# Nanobody design against a Microbacteriaceae cupin type-2 domain-containing protein

Target sequence: MNSTSPSNGVVSGADIRIGTGGSRRFVGAEHGAEVSYFFVENQPGEGPGLHWHPYPETWVVIEGIASIAVGEETFVAGAGDTATGPAFIPHRFTNVGDGVLRIIGIHASATIIQTFLDED

Starting nanobody (VHH) sequence: EVQVVESGGGLVQPGGSLRLSCAASGFTFSSRLTAMGWYRQAPGNQHERVAIIFSSGRTYYPDSVKGRFTISRDNAKNTGYLQMNSLKSEDTAVYYCATAYRLGGVFIEAYWGQGTQVTVSS

Computed backbone of the complex, before any changes:
């Protein structure tokens, strides 16, 4: 692990891994970039709760099928598809396919600011 | 061009009330609005959502304001509102109104204004 300086050109996926799964978190400010992202791997039925950011987010589906909600509007997206969500509007996605969902959520910010809604 | 103007802020004592207005132009609420929310930011803090209302009429509030704040809208006037009651010093912030519109297909854009200052002080 290199915790003292950024790499010139390549950041190892192992260095940005979240926990023990395949998901990764890239914070642009730590690596000389102006965007941040999550690479997320979800099993069928999995997905984060509703959340929002003070900046827009772009989702790119790499593998699988997602239902993406922006507010109360929902969209189905498969491999190669892109969806966007504007600043401040709550959003989420759910794996609605039979296999793994691999999706990248790109944050238009060098820092990650993420607020989840309380659920009753 | 879509424009949003927040107004109605001011200085109020603890326990007081204020009603904020969110006047929008460009797109009409009745034809395109999918969501409208009120957000606040105090110096040095991140934005906090204090209310949101969707086109379905469904609303959400965080526990910090639930029961004290009420979001509403008047589609005929293209204006949203936030009624704030039982105000506390921790409600001091700049309040922003974000309006979100369906543009074409599944594309959604959001717009907000310069904000309106609310100061709760004895």
């Amino acid at each position: 692990m290199n915790s003292t300086s950024p790499s010139n050109g390549v950041v190892s996926g192992a260095d940005i891994r979240i926990g023990t799964g395949g998901s990764r978190r890239f914070v642009g400010a730590e690596h000389g970039a102006e965007v941040s992202y999550f690479f997320v791997e979800n099993q069928p039925g999995e997905g984060p709760g509703l959340h929002w950011h003070p900046y827009p987010e772009t989702w790119v589906v790499i593998e699988g099928i997602a239902s993406i909600a922006v507010g109360e509007e929902t969209f189905v997206a498969g491999a190669g598809d892109t969806a966007t969500g504007p600043a401040f509007i709550p959003h989420r996605f759910t794996n609605v396919g039979d296999g793994v969902l691999r999706i990248i959520g790109i944050h238009a910010s060098a820092t990650i600011i993420q607020t989840f809604l309380d659920e009753d | 061009e879509v424009q949003v103007v927040e107004s109605g802020g001011g200085l109020v004592q603890p326990g007081g009330s204020l009603r904020l207005s969110c006047a929008a132009s460009g797109f009409t609420f009745s034809s395109r609005l999918t969501a409208m929310g009120w957000y606040r930011q105090a110096p040095g803090n991140q934005h906090e959502r204090v209310a949101i209302i969707f086109s379905s009429g469904r609303t959400y509030y965080p526990d910090s304001v639930k029961g004290r704040f009420t979001i509403s809208r008047d589609n005929a006037k293209n204006t949203g509102y936030l009624q704030m009651n039982s105000l506390k010093s921790e409600d001091t912030a700049v309040y922003y109104c974000a309006t979100a519109y369906r543009l074409g297909g599944v594309f959604i854009e959001a717009y907000w204004g310069q904000g309106t200052q609310v100061t709760v002080s004895s």

Residues are numbered sequentially along each chain, not by an antibody scheme. All structures and binding outcomes here were computed; none were measured.

The target site combined a hydrophobic loop (Pro86, Ala87, Phe88, Ile89, Pro90), nearby Trp52, and a stretch from Val70 to Phe75 carrying acidic Glu72 and Glu73. In the starting model, binder framework residues Tyr39, His47, Arg49 and Trp112 gathered around target Trp52 and Phe88. The binder's CDR2 faced Glu72, while its CDR3 covered Glu73, Phe75 and part of the loop. Each candidate was made from, and compared with, the best design so far, called the incumbent.

1. F54Y/A98Y/I108M was predicted to make the binder a far looser partner. Binder Phe54 had rested against target Gly71, Glu72 and Pro90, Ala98 against Phe88, and Ile108 among Val70, Glu73, Phe75 and Pro86. Larger or longer side chains may have crowded these places, but no reliable pose emerged to show it.

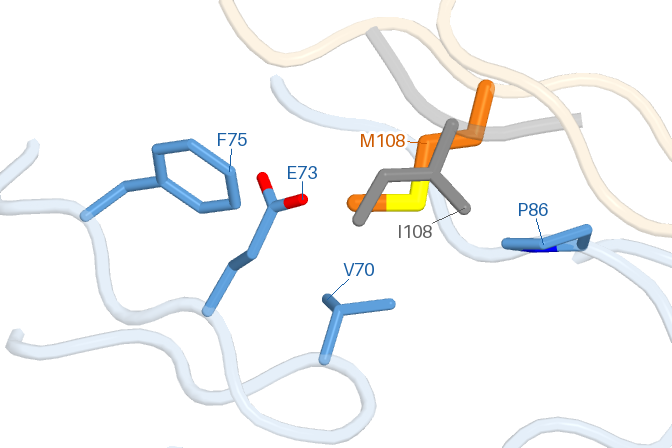
I108M beside target Val70, Glu73, Phe75 and Pro86, with the old side chain gray, the new one orange and target residues blue. The close-ups each come from a single predicted structure, whose polar contacts are dashed; the discussion ignores those that don't recur across predictions.

2. I52M/R58Q/R102Y left a much poorer predicted binder than the incumbent. Binder Ile52 had touched target Pro90, and Arg58 and Arg102 had formed salt bridges with Glu72 and Glu73, respectively. Removing two positive charges opposite these acids was a plausible cause, although the new pose was uncertain.

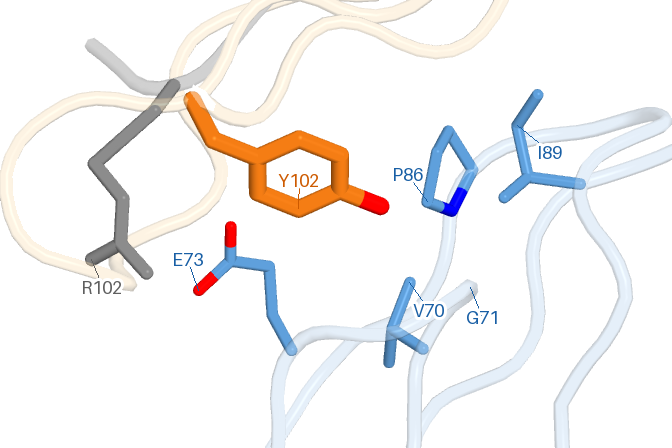
R102Y laid onto the earlier design's pose, with target Val70, Gly71, Glu73, Pro86 and Ile89.

3. Following T34I/R102P/I108L, computed affinity fell sharply. Binder Thr34 in CDR1 had only grazed target Glu73. Proline removed the charge that Arg102 had offered that acid and may have distorted CDR3, while leucine changed the branching at position 108. Without a dependable pose, these remained guesses.

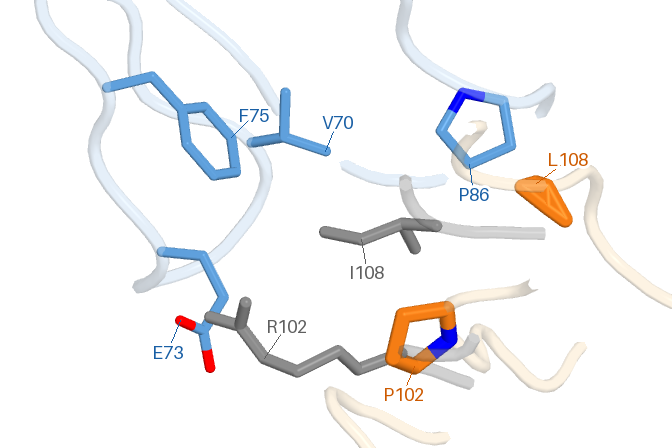
I108L and R102P laid onto the earlier design's pose, with target Val70, Glu73, Phe75 and Pro86.

4. Predicted binding after A110S was weaker. The methyl group of Ala110, in the binder's CDR3, had lain against target Pro86. Serine added a hydroxyl, but the candidate could not be placed reliably, so contacts did not explain the loss.

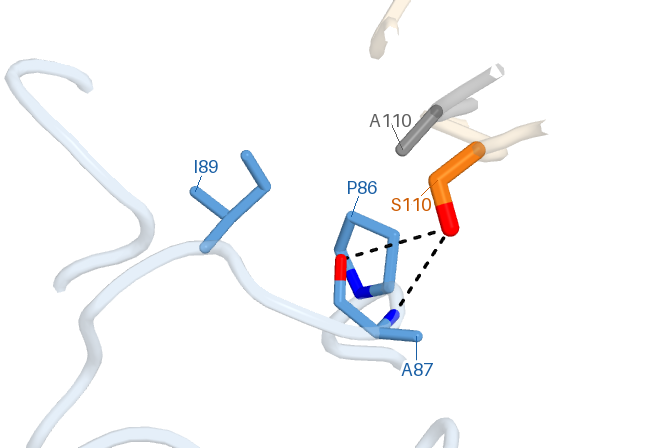
A110S with target Pro86, Ala87 and Ile89.

5. The prediction for Y60D placed it below the incumbent. Binder Tyr60 in CDR2 had made no consistent contact, whereas aspartate brushed target Leu117 and Asp118. Bringing like charges together may have carried a cost, even though binder Ala110 gained contact with target Ile89.

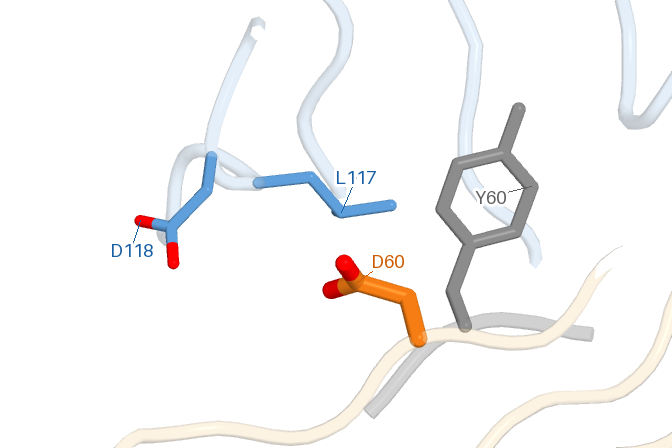
Y60D with target Leu117 and Asp118.

6. With F54Y/R102N/I108L, the complex was expected to form far less readily. Asparagine could not reproduce the salt bridge from binder Arg102 to target Glu73, and the hydrophobic side chains at binder positions 54 and 108 changed with it. The pose was unresolved, and no single replacement could be blamed.

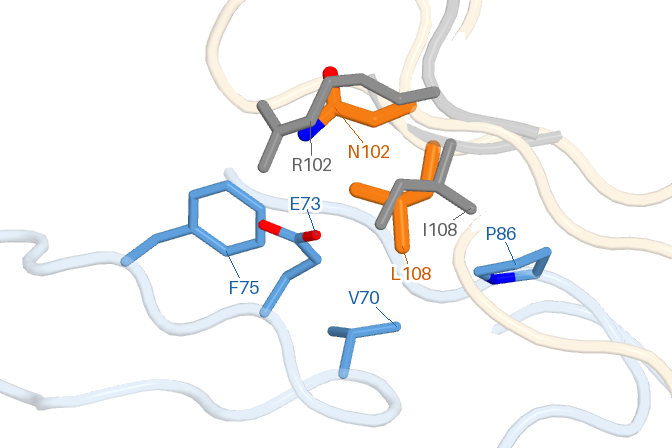
I108L and R102N with target Val70, Glu73, Phe75 and Pro86.

7. V106S made the binder a tighter predicted partner. Like valine, serine at this CDR3 position lay against target Phe75, and binder Ala110 gained contact with target Ile89. A smaller, more polar residue may have let the loop settle more comfortably. This candidate replaced the starting design as the incumbent.

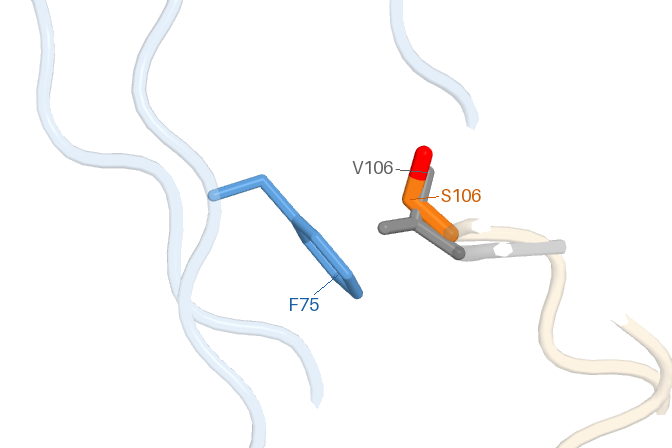
V106S with target Phe75.

8. F107V was predicted to leave binding about unchanged. Neither side chain at this CDR3 position engaged the target consistently. Binder Ala110 lost its contact with target Ile89 at no evident cost, suggesting that this contact alone mattered little. The replacement was not kept.

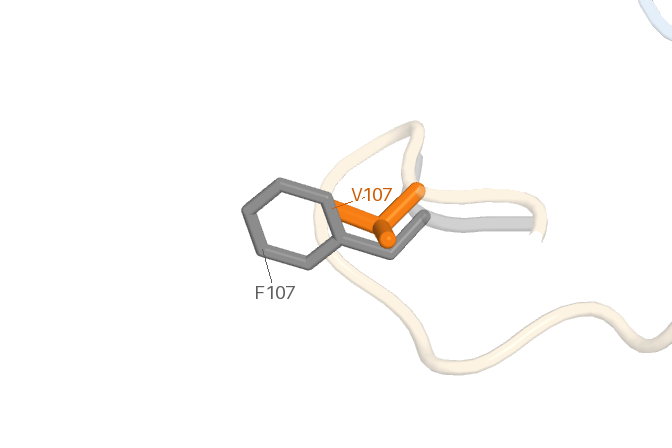
F107V, with no target residue close enough to be drawn.

9. Following S56T/S106V/I108A, modelled affinity dropped steeply. Binder Ser56 had hydrogen-bonded to target Glu72, and S106V undid the earlier gain beside target Phe75. Alanine at 108 removed most of a well-surrounded side chain and may have left a gap, though no trustworthy pose was obtained.

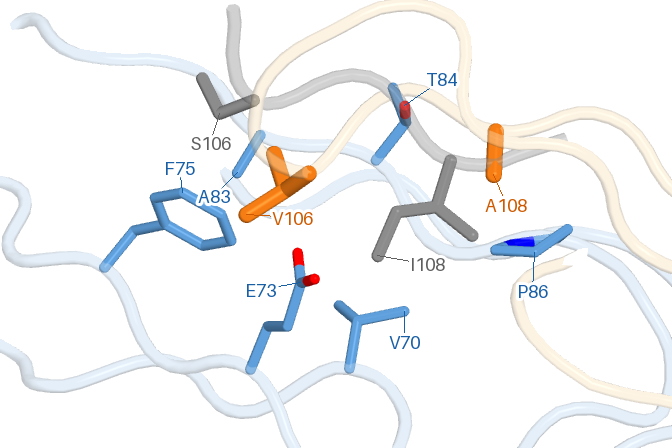
I108A and S106V with target Val70, Glu73, Phe75, Ala83, Thr84 and Pro86.

10. Computed binding after Y60E was much weaker. In the current incumbent, binder Tyr60 leaned on target Leu117, which glutamate hardly reached. Packing was also lost between binder Arg102 and target Glu73, and between binder Ala110 and target Ile89. The effect therefore seemed to spread from CDR2 to CDR3.

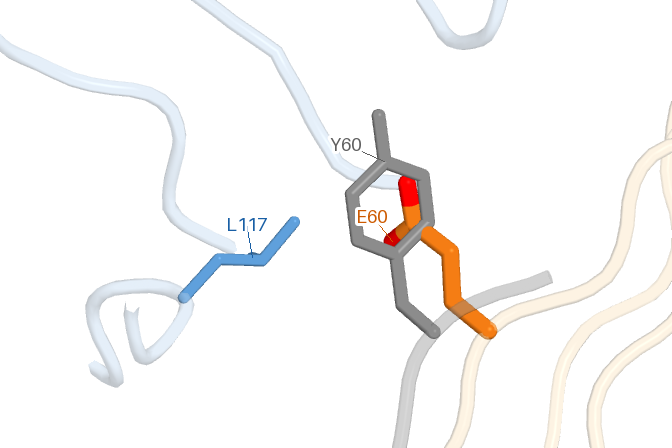
Y60E with target Leu117.

11. F54W/S106V/E109P ranked far below the incumbent in the predictions. Tryptophan enlarged the binder ring facing target Gly71 and Glu72, valine returned beside Phe75, and proline replaced a glutamate that had skimmed Pro86. Crowding or a strained CDR3 backbone was possible, but the binding geometry was uncertain.

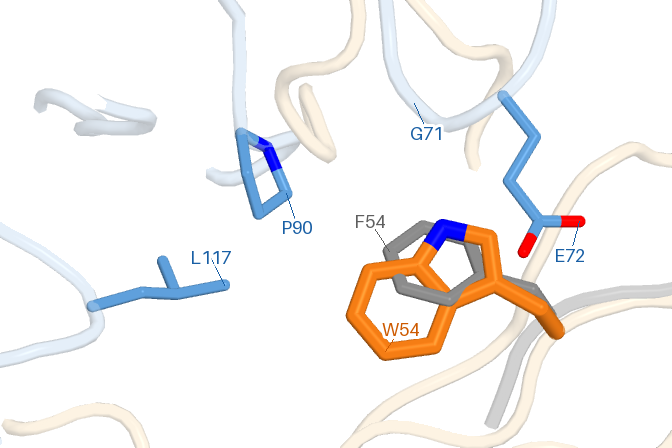
F54W laid onto the earlier design's pose, with target Gly71, Glu72, Pro90 and Leu117.

12. With E109I, the complex was predicted to form much less readily. Both side chains made only marginal contact with target Pro86, so the local change explained little. Binder Arg102 and Ala110 lost their packing against target Glu73 and Ile89, respectively, hinting that the branched, hydrophobic residue had shifted CDR3.

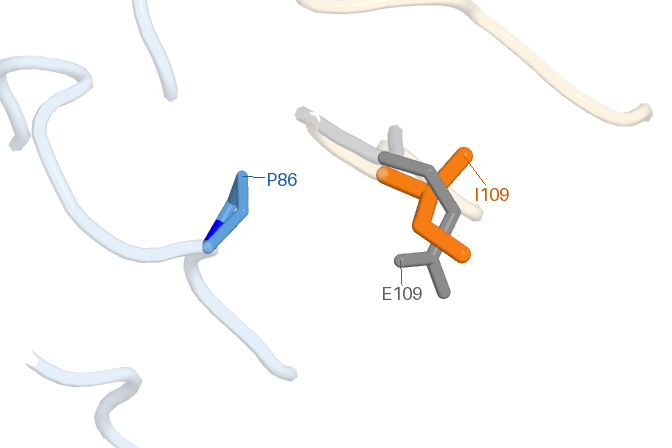
E109I with target Pro86.

13. F54L/Y60L/I108L gave the target a far looser partner in the model. The binder lost the aromatic rings that had met target Gly71, Glu72 and Leu117, and position 108 changed shape. Hydrophobic character alone was apparently insufficient, although no convincing pose was available to locate the problem.

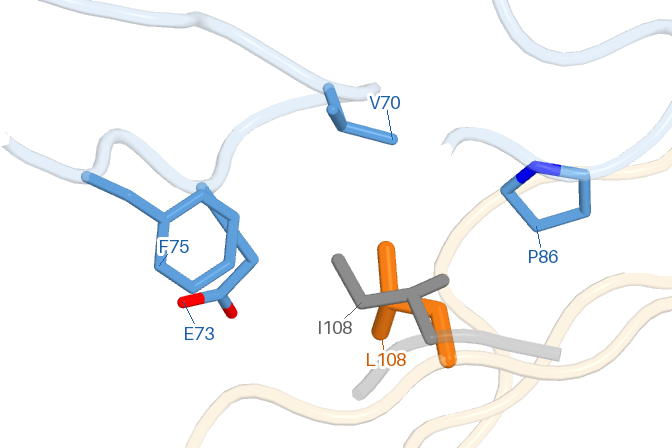
I108L with target Val70, Glu73, Phe75 and Pro86.

14. F29S/Y60D/A110S was predicted to give a far better binder, and it became the incumbent. Binder Ser110 kept alanine's contacts with target Pro86 and Ile89 and added a hydrogen bond to the Ala87 backbone. Binder position 29, in CDR1, had no consistent contact before or after, and Asp60 only grazed target Leu117. Elsewhere, binder Arg32 gained a salt bridge to target Glu73 and Ser55 a hydrogen bond to Glu72, while Arg102 and Ser106 lost packing against Glu73 and Phe75. The new polar bonds may have outweighed those losses. Y60D and A110S had each been unfavorable alone in the starting design, so their effects probably depended on each other, on F29S or on Ser106.

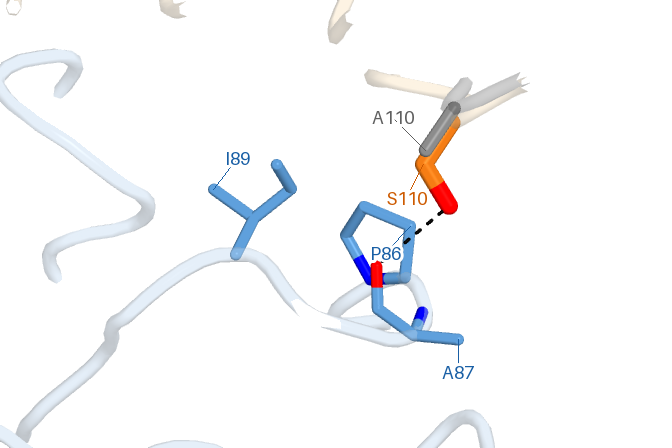
A110S with target Pro86, Ala87 and Ile89.

15. Following G105P, predicted affinity was roughly maintained. Binder Gly105 in CDR3 had made no stable contact. Proline lightly touched target Phe75, and binder Ser106 regained its packing against that ring. The loop apparently tolerated a stiffer residue without benefiting, and the incumbent stayed.

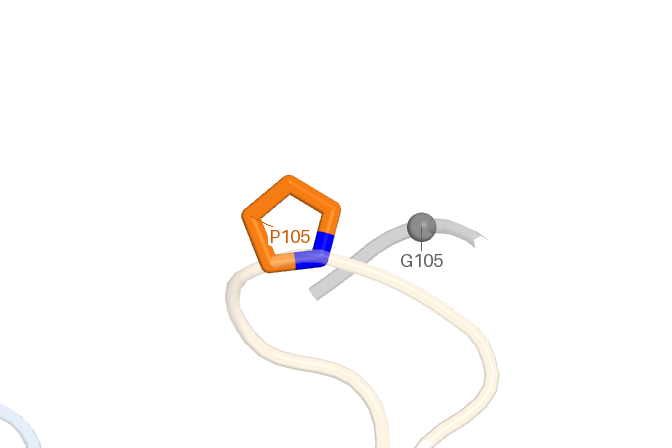
G105P with the old binder laid onto the new pose and no target residue close enough to be drawn.

16. Modelled binding after L33I/G104S/G105P was weaker. Binder positions 33 and 104 made no regular target contact in either form, and Pro105 again brushed target Phe75. However, the bonds from binder Arg32 to target Glu73 and from Ser55 to Glu72 disappeared. Since G105P alone had been neutral, the other replacements or the combination probably disturbed the loops indirectly.

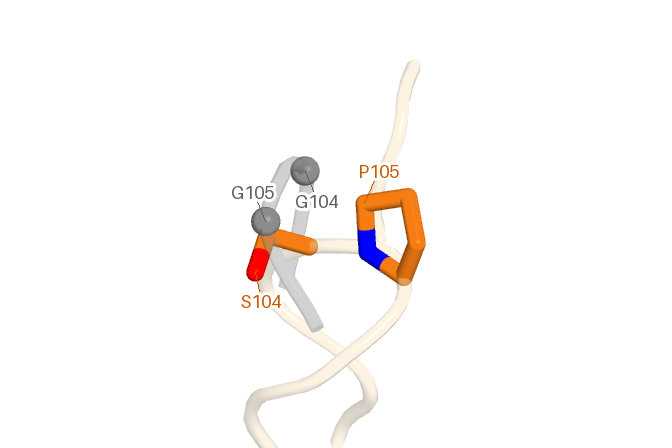
G105P and G104S with the old binder laid onto the new pose and no target residue near enough to be drawn.

17. F54W/D60Y/S106G was computed to fall far below the incumbent. Binder Phe54 had rested on target Gly71 and Glu72, while Asp60 and Ser106 had only just reached Leu117 and Phe75. Tryptophan may have crowded the bonds around Glu72, and glycine may have loosened CDR3, but the pose was too uncertain to tell.

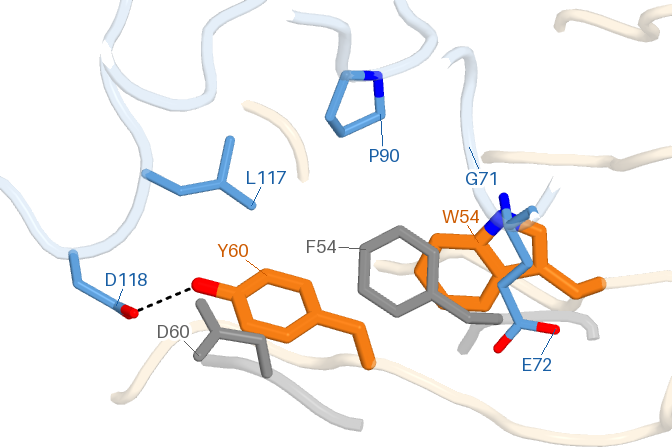
F54W and D60Y with target Gly71, Glu72, Pro90, Leu117 and Asp118.

18. With S110A, the complex was expected to form less readily. Binder Ala110 still met target Pro86 and Ile89 but lacked the hydrogen bond to the Ala87 backbone. This single reversal isolated a benefit of serine in this background, most likely from its hydroxyl, and Ser110 was retained.

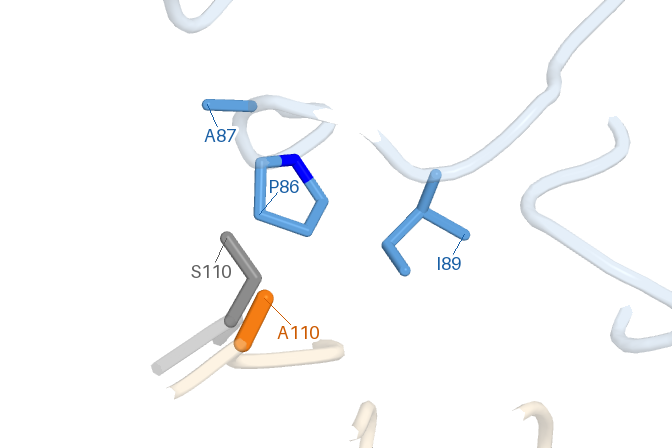
S110A with target Pro86, Ala87 and Ile89.

The best design overall was candidate 14, carrying F29S/Y60D/V106S/A110S. It was predicted to bind far better than the starting nanobody, and its interface was modelled with confidence.

Final sequence: EVQVVESGGGLVQPGGSLRLSCAASGFTSSSRLTAMGWYRQAPGNQHERVAIIFSSGRTDYPDSVKGRFTISRDNAKNTGYLQMNSLKSEDTAVYYCATAYRLGGSFIESYWGQGTQVTVSS

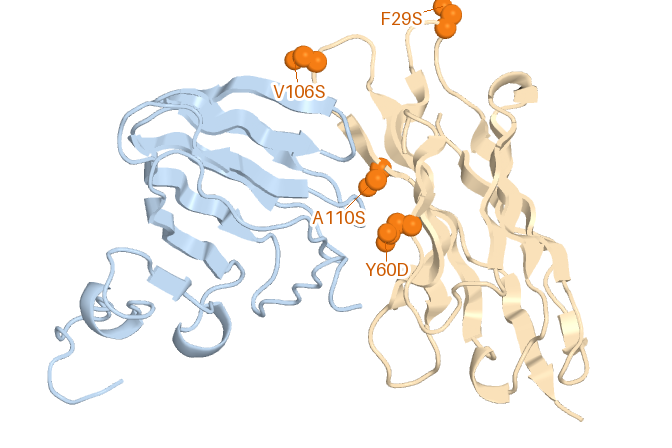
The whole final complex, with the target pale blue, the binder pale orange and side chains that differ from the start as orange spheres.

The predictions favored a binder that covered the target's hydrophobic surface with closely fitting side chains. Binder Tyr39, His47, Arg49, Ala98 and Trp112 surrounded target Trp52 and Phe88, although the framework positions were never varied. Binder Phe54 supplied a flat ring against Gly71 and Glu72, and Ile108 a branched side chain among Val70, Glu73, Phe75 and Pro86.

They also favored positive charges and hydrogen-bond donors opposite the target's acids: binder Arg58, Ser55 and Ser56 at Glu72, Arg32 and Arg102 at Glu73, and Arg49 at Asp120. Single replacements supported serine at binder position 106 and, in the final background only, at 110, where it bonded to the target backbone.

The predictions disfavored every candidate that replaced binder Phe54, Arg102 or Ile108, though these changes always came with others. Isoleucine in place of binder Glu109 was also unfavorable, as was an acid introduced alone at position 60; aspartate there was carried forward only in combination.